Editing a nanobody against a Dyella carboxypeptidase-like regulatory domain

A glycine, with no side chain to cover its backbone, sits among the valines and isoleucine of a strand at this site. The target is a carboxypeptidase-like regulatory domain-containing protein from an unclassified Dyella, and the binder was a nanobody. Nobody measured binding here; every structure and outcome came from a predictive model.

Target sequence: MKSLLLIAAAVLLTTPAMAGESTGYIYGYADPSAQIVVVNEDTSAVIGVVAKPDGTYRADDLAPGHYAITEAGEHHAQRHLSVNAGKGSNVDLAGHKG

Starting nanobody: QVQLVESGGGVVQTGDSLMLSCTVSGHIPSHSWTGWFRQTPRKQREFVAAILASGDMTIYGNSVKGRFTVSRDNAKNMVYLRMNSLKPEDTAVYFCAVITSETFHLTEPGDYDYWGQGTQVTVSS

Predicted starting complex, target first:
Amino acid sequence: MKSLLLIAAAVLLTTPAMAGESTGYIYGYADPSAQIVVVNEDTSAVIGVVAKPDGTYRADDLAPGHYAITEAGEHHAQRHLSVNAGKGSNVDLAGHKG
Amino acid sequence: QVQLVESGGGVVQTGDSLMLSCTVSGHIPSHSWTGWFRQTPRKQREFVAAILASGDMTIYGNSVKGRFTVSRDNAKNMVYLRMNSLKPEDTAVYFCAVITSETFHLTEPGDYDYWGQGTQVTVSS
């Protein structure tokens, strides 16, 4: 492939490496170092992530669909949302009700 | 580091109850999960249930919801699986396992770091 003609070869893109375009993510704040559980309500897949010491968290590579997200511990309500391909969904779990 | 030993398996009849125990030796972080899986010959391990190290959260596989209960006693370093209303299709080797990673898929056996040797449960019709 000639390097300059590669300008057009963007085709590759063509590559299915559009993985980011096929998944979304959830992010936000939780209590520091909290266990967060993300359930795909359509498939029953369960993903766990732990919030950082600063309270930030991010659950990546989520197939599009309907999700429940919960922080472990007393008095944390489960939150429900849709995840869409290529998009982030912000959910603040720390210090907020429900 | 972490060692797991299952006990309580045996032969029972359809409709019976049985309780399995998993002794967890060694330190596990507070964000760890202990899970139960089961396996029949020629099939992959199926997720059954899991409980967070704190005991604050439990997750169940769809085929066992309402029939099985996972619990733990941290003073004894034990995790339990109570199986009610047993059916022949519950016949399997049951394994306990631990995840210590901070990001994981709870229902995927490949994400579990430590495994017990398994205990056989056989449910006669």
């Amino acid at each position: 492939m000639k390097s300059l003609l590669l300008i057009a070869a963007a085709v590759l893109l063509t590559t299915p490496a559009m993985a980011g375009e096929s998944t979304g993510y959830i992010y936000g704040y939780a209590d520091p170092s909290a266990q967060i559980v993300v359930v795909n309500e359509d498939t029953s897949a369960v993903i766990g992530v732990v919030a950082k010491p600063d309270g930030t968290y991010r659950a990546d590579d989520l197939a599009p669909g309907h999700y429940a997200i919960t922080e472990a511990g007393e008095h944390h309500a489960q939150r429900h949302l849709s995840v869409n391909a290529g998009k982030g969904s912000n959910v603040d779990l720390a210090g907020h009700k429900g | 580091q972490v060692q797991l030993v299952e006990s309580g398996g045996g032969v029972v009849q359809t409709g019976d109850s049985l309780m399995l125990s998993c002794t967890v030796s060694g330190h596990i972080p507070s964000h760890s999960w202990t899970g139960w899986f089961r396996q029949t010959p020629r099939k992959q391990r199926e997720f059954v249930a899991a409980i967070l190290a704190s005991g604050d959260m439990t997750i169940y596989g769809n085929s066992v919801k309402g029939r099985f209960t996972v619990s733990r006693d941290n003073a004894k370093n034990m995790v339990y699986l109570r199986m009610n209303s047993l059916k022949p299709e519950d016949t399997a080797v049951y394994f306990c396992a631990v995840i210590t990673s901070e990001t994981f898929h709870l229902t995927e056996p490949g994400d579990y770091d430590y495994w017990g040797q398994g205990t056989q449960v056989t449910v006669s019709s």

Numbering is sequential along each chain, with no antibody scheme applied. The nanobody's CDR3 initially lay alongside the target strand, making backbone hydrogen bonds to Val46, Gly48 and Val50, while CDR1 and CDR2 reached target Gln35 and Val37. Edits were all in the nanobody, each made on the best version so far, the working design.

Round 1. Met57Tyr and Phe104Val went in together. Met57, in CDR2, had rested on target Val37, Thr70 and Ala72, while Phe104, in CDR3, had covered Gly48 and bonded to its backbone. After these edits, predicted affinity was higher, and this became the working design. Tyr57 touched Val37 and Ala72, and Val104 kept the Gly48 contacts. Binder Ile59 now reached target Val46, and binder Thr107 hydrogen-bonded to that residue's backbone. Valine suits strands and may have let CDR3 settle closer, but the pairing left the credit open.

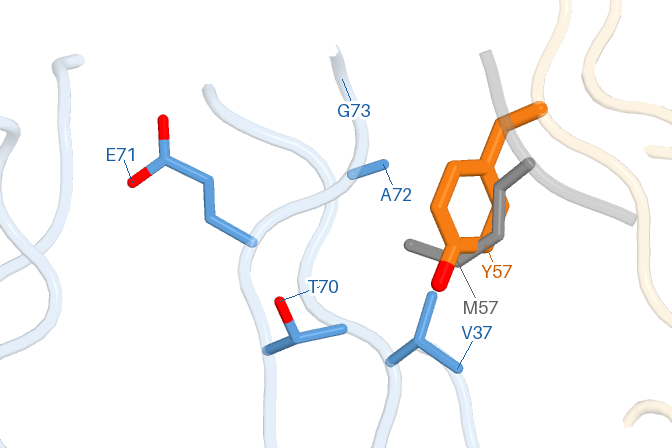
Met57Tyr near target Val37, Thr70 and Ala72, with the old side chain gray, the new one orange and target residues blue. These views use one predicted model apiece and draw its polar contacts as dashes; only those that persist from model to model count as bonds in the text.

Round 2. His31Ser in CDR1 was paired with Glu102Gln in CDR3. Both old residues had touched target Val50, Glu102 also through a backbone hydrogen bond. Modelled affinity afterwards stood below that of the working design. Gln102 preserved its predecessor's contacts, but Ser31 only grazed Gln35 and Val50. Losing the histidine's cover over Val50 was a plausible cause, though untested alone.

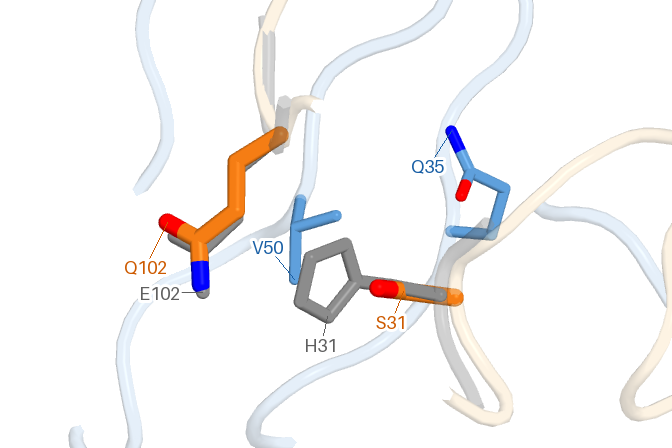
Glu102Gln and His31Ser beside target Gln35 and Val50.

Round 3. Tyr57Glu and Glu102Phe replaced the ring on target Val37 and Ala72 and the residue bonded to Val50. With these in place, the binder was predicted to underperform the working design badly. Glu57 kept its packing and added a hydrogen bond to the Gly73 backbone. Phe102 touched Val50 without the backbone bond, and binder His31 lost Val50 altogether. The ring may have crowded this end of the strand pairing, or the new charge may have sat poorly on a nonpolar patch.

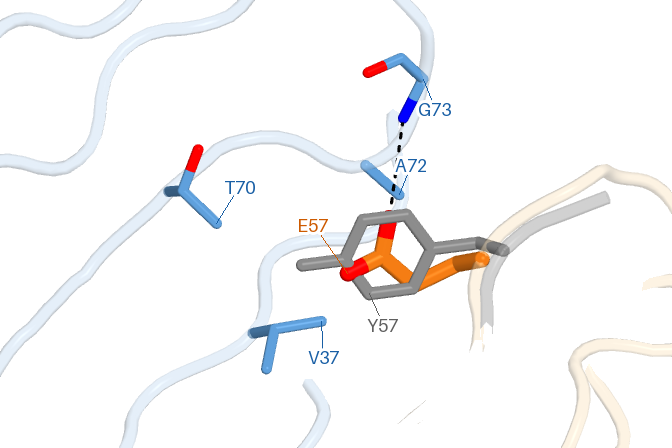
Tyr57Glu with target Val37, Thr70, Ala72 and Gly73.

Round 4. Trp33Leu came with Thr107His. Trp33, in CDR1, had lain across target Gln35 and Val37 and hydrogen-bonded to Gln35; Thr107 had packed against Val46 and bonded to its backbone. Against the working design, the pair likely lost heavily on computed binding. The model could not place this nanobody reliably, so there were no new contacts to read. Leucine lacks the indole's breadth and hydrogen-bond donor, and histidine is bulkier than threonine, so either could have mattered.

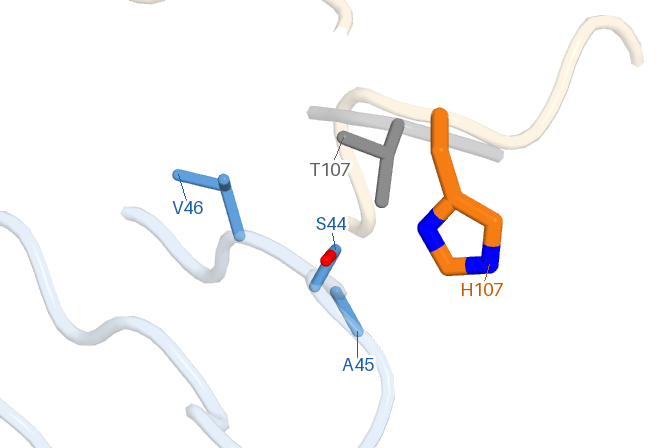
Thr107His beside target Ser44, Ala45 and Val46.

Round 5. Thr103Tyr changed a CDR3 residue that had touched only target Val49. After this edit, predicted affinity rose, and it was carried forward. Tyr103 spread over Ile47, Val49 and Ala59 and hydrogen-bonded to the backbone of Asp60. The ring probably buried nonpolar surface that threonine could not reach, with its hydroxyl suited to the polar rim.

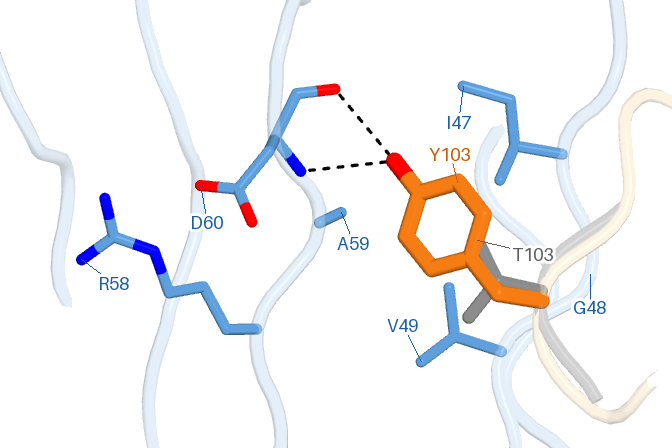
Thr103Tyr among target Ile47, Val49, Ala59 and Asp60.

Round 6. Glu102Trp and Thr107Val altered both ends of the paired CDR3 stretch, where the old residues had packed against and hydrogen-bonded to target Val50 and Val46, respectively. Computed affinity stood far below that of the working design, and no dependable binding mode emerged. Tryptophan may have been too large beside Val50, echoing Phe102. Valine also removed the hydroxyl at 107, and the effects could not be separated.

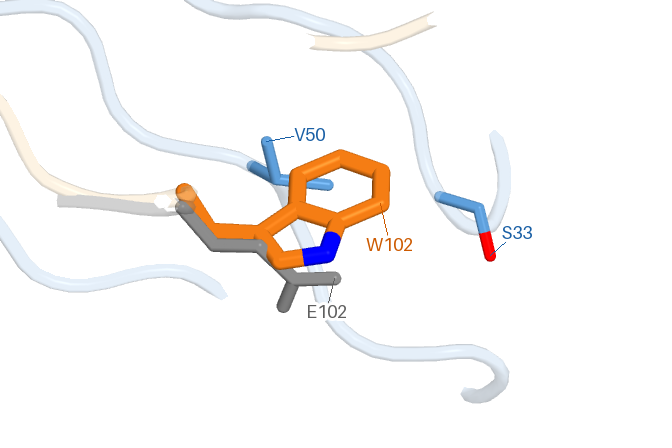
Glu102Trp near target Ser33 and Val50, with the variant superimposed on the earlier design's pose.

Round 7. Tyr57Phe removed the hydroxyl from a ring that now rested on target Val37, Thr70 and Ala72. With it in place, the binder roughly matched the working design in the model, and tyrosine stayed. Phe57 touched the same residues, suggesting that the hydroxyl contributed little.

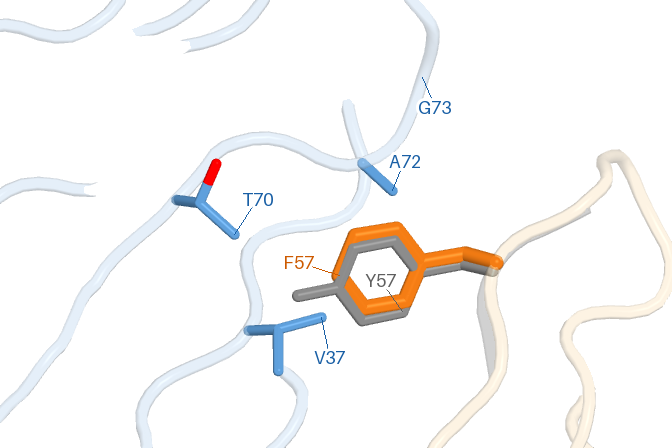
Tyr57Phe against target Val37, Thr70 and Ala72.

Round 8. Ser101Gly changed a CDR3 residue with no lasting contact with the target. Against the working design, it likely won on predicted binding, and it was kept. Gly101 made no steady contact either, so contacts did not explain the gain. Glycine permits unusual backbone angles and might have eased the loop's approach to the strand.

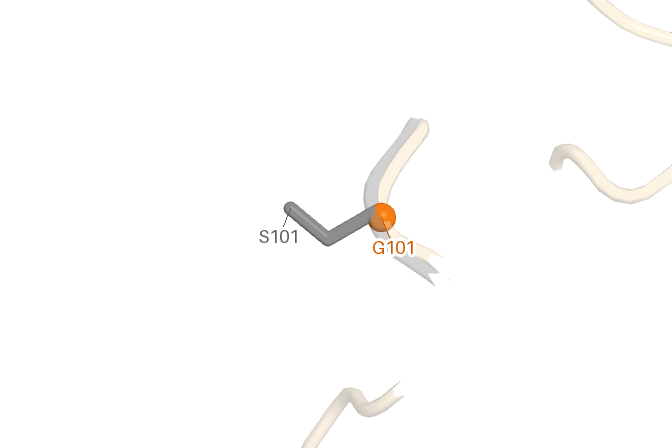
Ser101Gly, with no target residue near enough to draw.

Round 9. Tyr57Met and Val104Phe restored the starting residues where tyrosine had covered target Val37, Thr70 and Ala72 and valine had paired with Gly48. After this reversal, modelled affinity was much lower. Both positions kept their partners, but binder Ile59 lost target Val46, and Thr107 lost its hydrogen bond there. These were the very contacts gained in round 1, suggesting that the pair influenced how neighbouring residues seated.

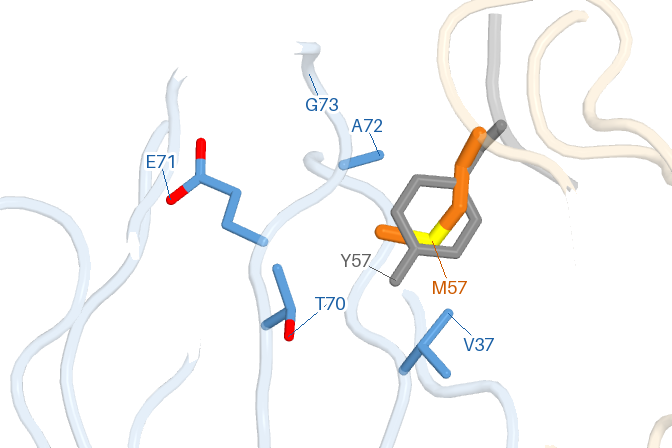
Tyr57Met beside target Val37, Thr70 and Ala72.

Round 10. Leu106Phe and Thr107Met changed adjacent CDR3 residues. Both had packed on target Val46 and bonded to its backbone, and Thr107 had also touched Ala45. Expected affinity stood below that of the working design. Phe106 kept its bond and extended to Ile47 and Gly48, while Met107 retained only the Val46 packing. The wider reach may not have repaid the lost hydrogen bond, or the ring itself may have fitted poorly.

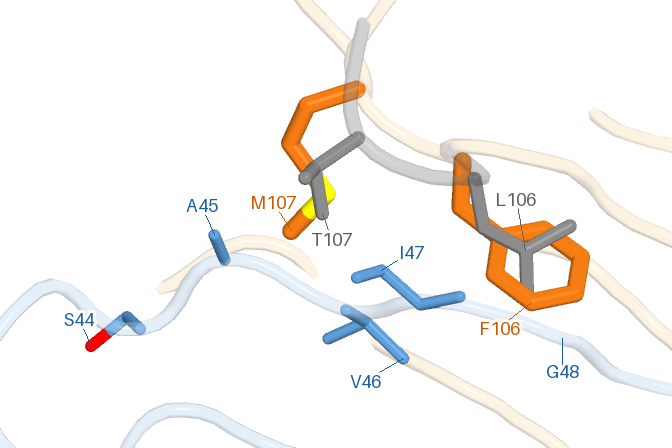
Leu106Phe and Thr107Met along target Ala45, Val46, Ile47 and Gly48.

Round 11. Glu102Met removed the charge from the residue paired with target Val50. With methionine in place, the binder was predicted to perform about like the working design, which kept its glutamate. Met102 preserved the packing and the backbone bond. Charge therefore seemed dispensable, and a flexible, unbranched side chain adequate.

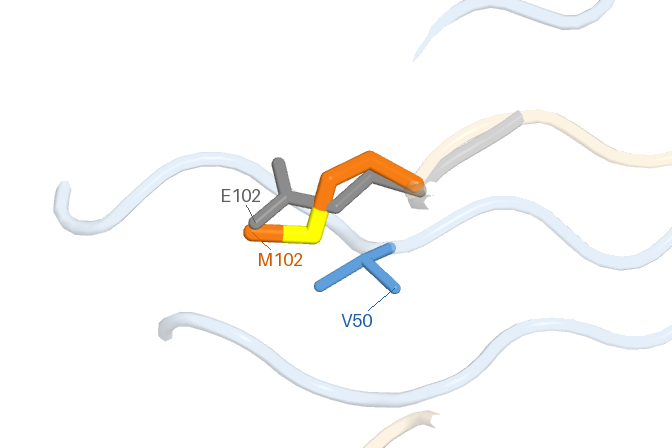
Glu102Met next to target Val50.

Round 12. Asp56Ser accompanied Tyr57Met in CDR2. Asp56 had made no consistent target contact, and Tyr57 had covered Val37, Thr70 and Ala72. Against the working design, the pair likely tied on computed binding and was not adopted. Ser56 brushed Ala72 and Gly73, Met57 kept the tyrosine's partners, and binder Ile59 gained target Val37. Unless serine was compensating, methionine was acceptable at 57, pointing to Phe104 as the main liability in round 9.

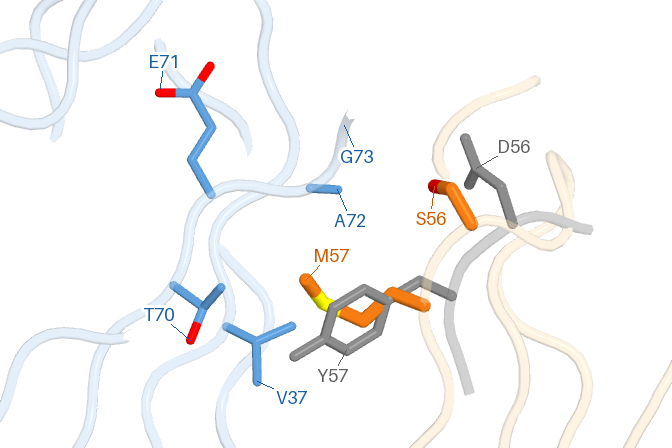
Tyr57Met and Asp56Ser near target Val37, Thr70, Ala72 and Gly73.

Round 13. Ile59Val shortened a CDR2 side chain that had leaned on target Val46. After this edit, predicted affinity was essentially unchanged, and isoleucine stayed. Val59 still reached Val46, so the extra carbon apparently added little.

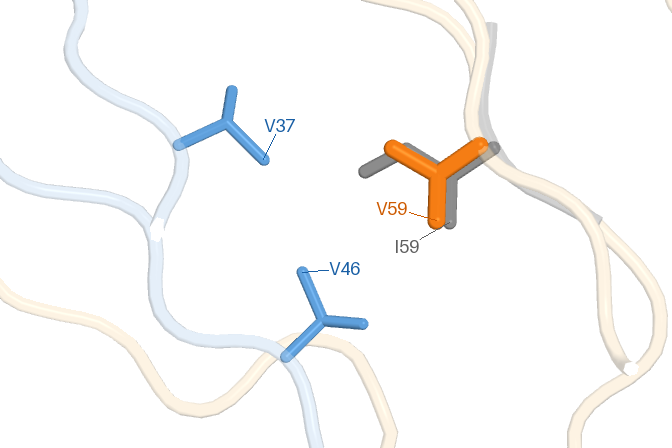
Ile59Val with target Val37 and Val46.

Round 14. Val104His changed the residue lying over target Gly48 and bonded to its backbone. Modelled affinity stood far below that of the working design. His104 retained both interactions, so the contacts alone offered no explanation. Taken with the phenylalanine results, this suggested that a ring fitted badly here, even opposite a glycine.

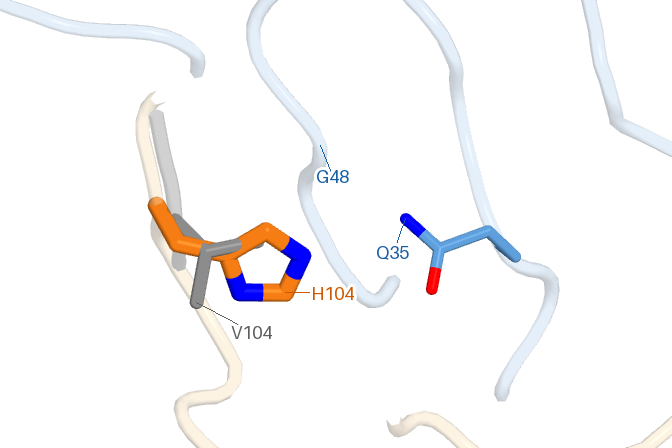
Val104His near target Gln35 and Gly48.

Round 15. Tyr57Leu and Tyr103Trp replaced the tyrosine on target Val37, Thr70 and Ala72 and the one spanning Ile47, Val49 and Ala59 and bonded to Asp60. With both in place, the binder underperformed the working design in the prediction. Leu57 lost Thr70, although binder Ile59 picked up Val37. Trp103 touched Val49 and Asp61 but gave up Ile47, Ala59 and the hydrogen bond. That undid the contacts won in round 5 and seemed the likelier cause, though leucine could have contributed.

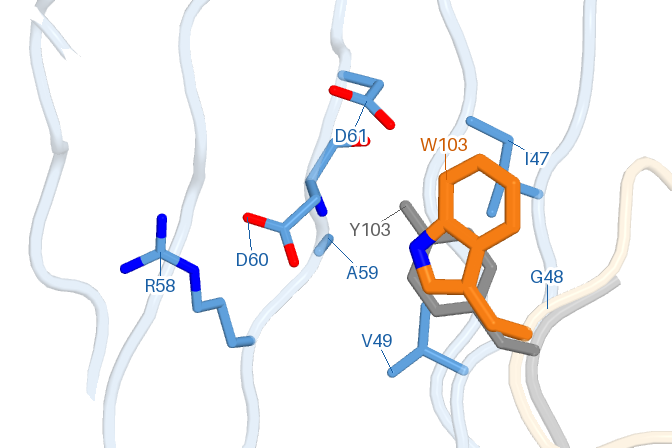
Tyr103Trp among target Ile47, Val49, Ala59, Asp60 and Asp61.

Round 16. Val104Ser put a polar residue where valine had packed over target Gly48 and paired with its backbone. Against the working design, it likely tied on predicted binding, and valine remained. Ser104 kept the backbone bond without the packing, while binder Leu106 gained target Ile47. Small size seemed to matter more here than hydrophobicity.

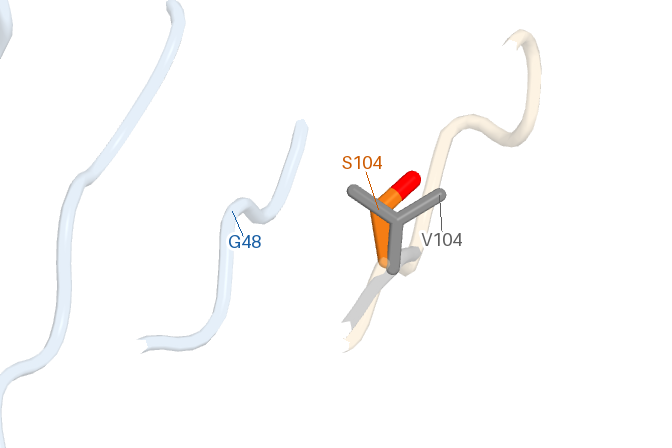
Val104Ser opposite target Gly48.

Round 17. Leu52Asn changed a CDR2 residue that had rested against target Gln35. After this edit, computed affinity was about the same, and leucine was retained. Asn52 hydrogen-bonded to Gln35, and binder Asp56 came into contact with target Gly73. Polar bonding apparently made a fair exchange for the lost packing.

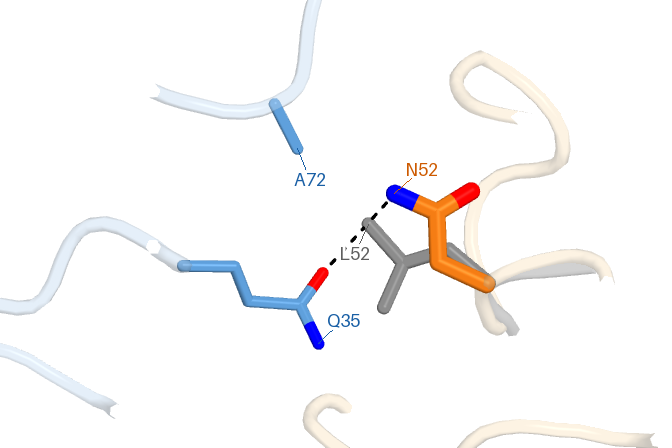
Leu52Asn beside target Gln35 and Ala72.

The best design overall came from round 8 and carried Met57Tyr, Ser101Gly, Thr103Tyr and Phe104Val. Its predicted binding was far better than that of the start, and its interface was modelled with confidence.

Final nanobody: QVQLVESGGGVVQTGDSLMLSCTVSGHIPSHSWTGWFRQTPRKQREFVAAILASGDYTIYGNSVKGRFTVSRDNAKNMVYLRMNSLKPEDTAVYFCAVITGEYVHLTEPGDYDYWGQGTQVTVSS

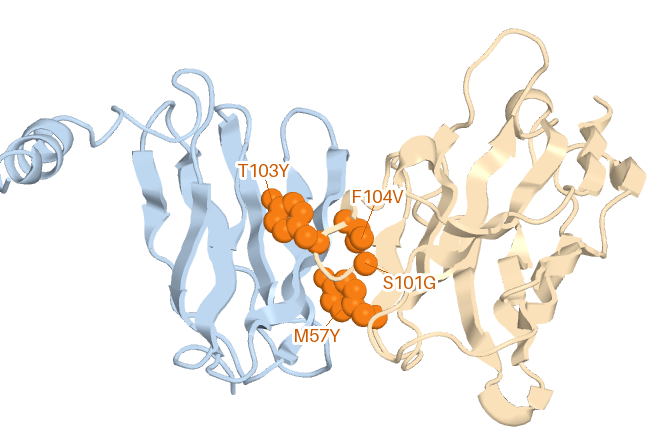
The final complex, with the target pale blue, the nanobody pale orange and side chains that differ from the start as orange spheres.

For this target, the predictions favored a CDR3 whose residues 102, 104 and 106 paired backbone to backbone with target Val50, Gly48 and Val46. Along that stretch they favored a flexible glutamate or methionine at 102, a small valine or serine at 104, and tyrosine at 103, covering target Ile47, Val49 and Ala59 while bonding to Asp60. Glycine at 101 helped without any steady contact.

Around the strand, the model accepted tyrosine, phenylalanine and probably methionine at binder 57 over target Val37, isoleucine or valine at 59, and leucine or asparagine at 52. Binder His31, Trp33, Leu106 and Thr107 looked worth keeping, although each was changed only alongside another edit.

The clearest thing to avoid was a ring at 104. Aromatics at 102, glutamate at 57 and tryptophan at 103 were suspect on the weaker evidence of paired edits. Overall, the predictions favored preserving the strand pairing and adding bulk where it could lie across the nonpolar patch at target Ile47 and Val49.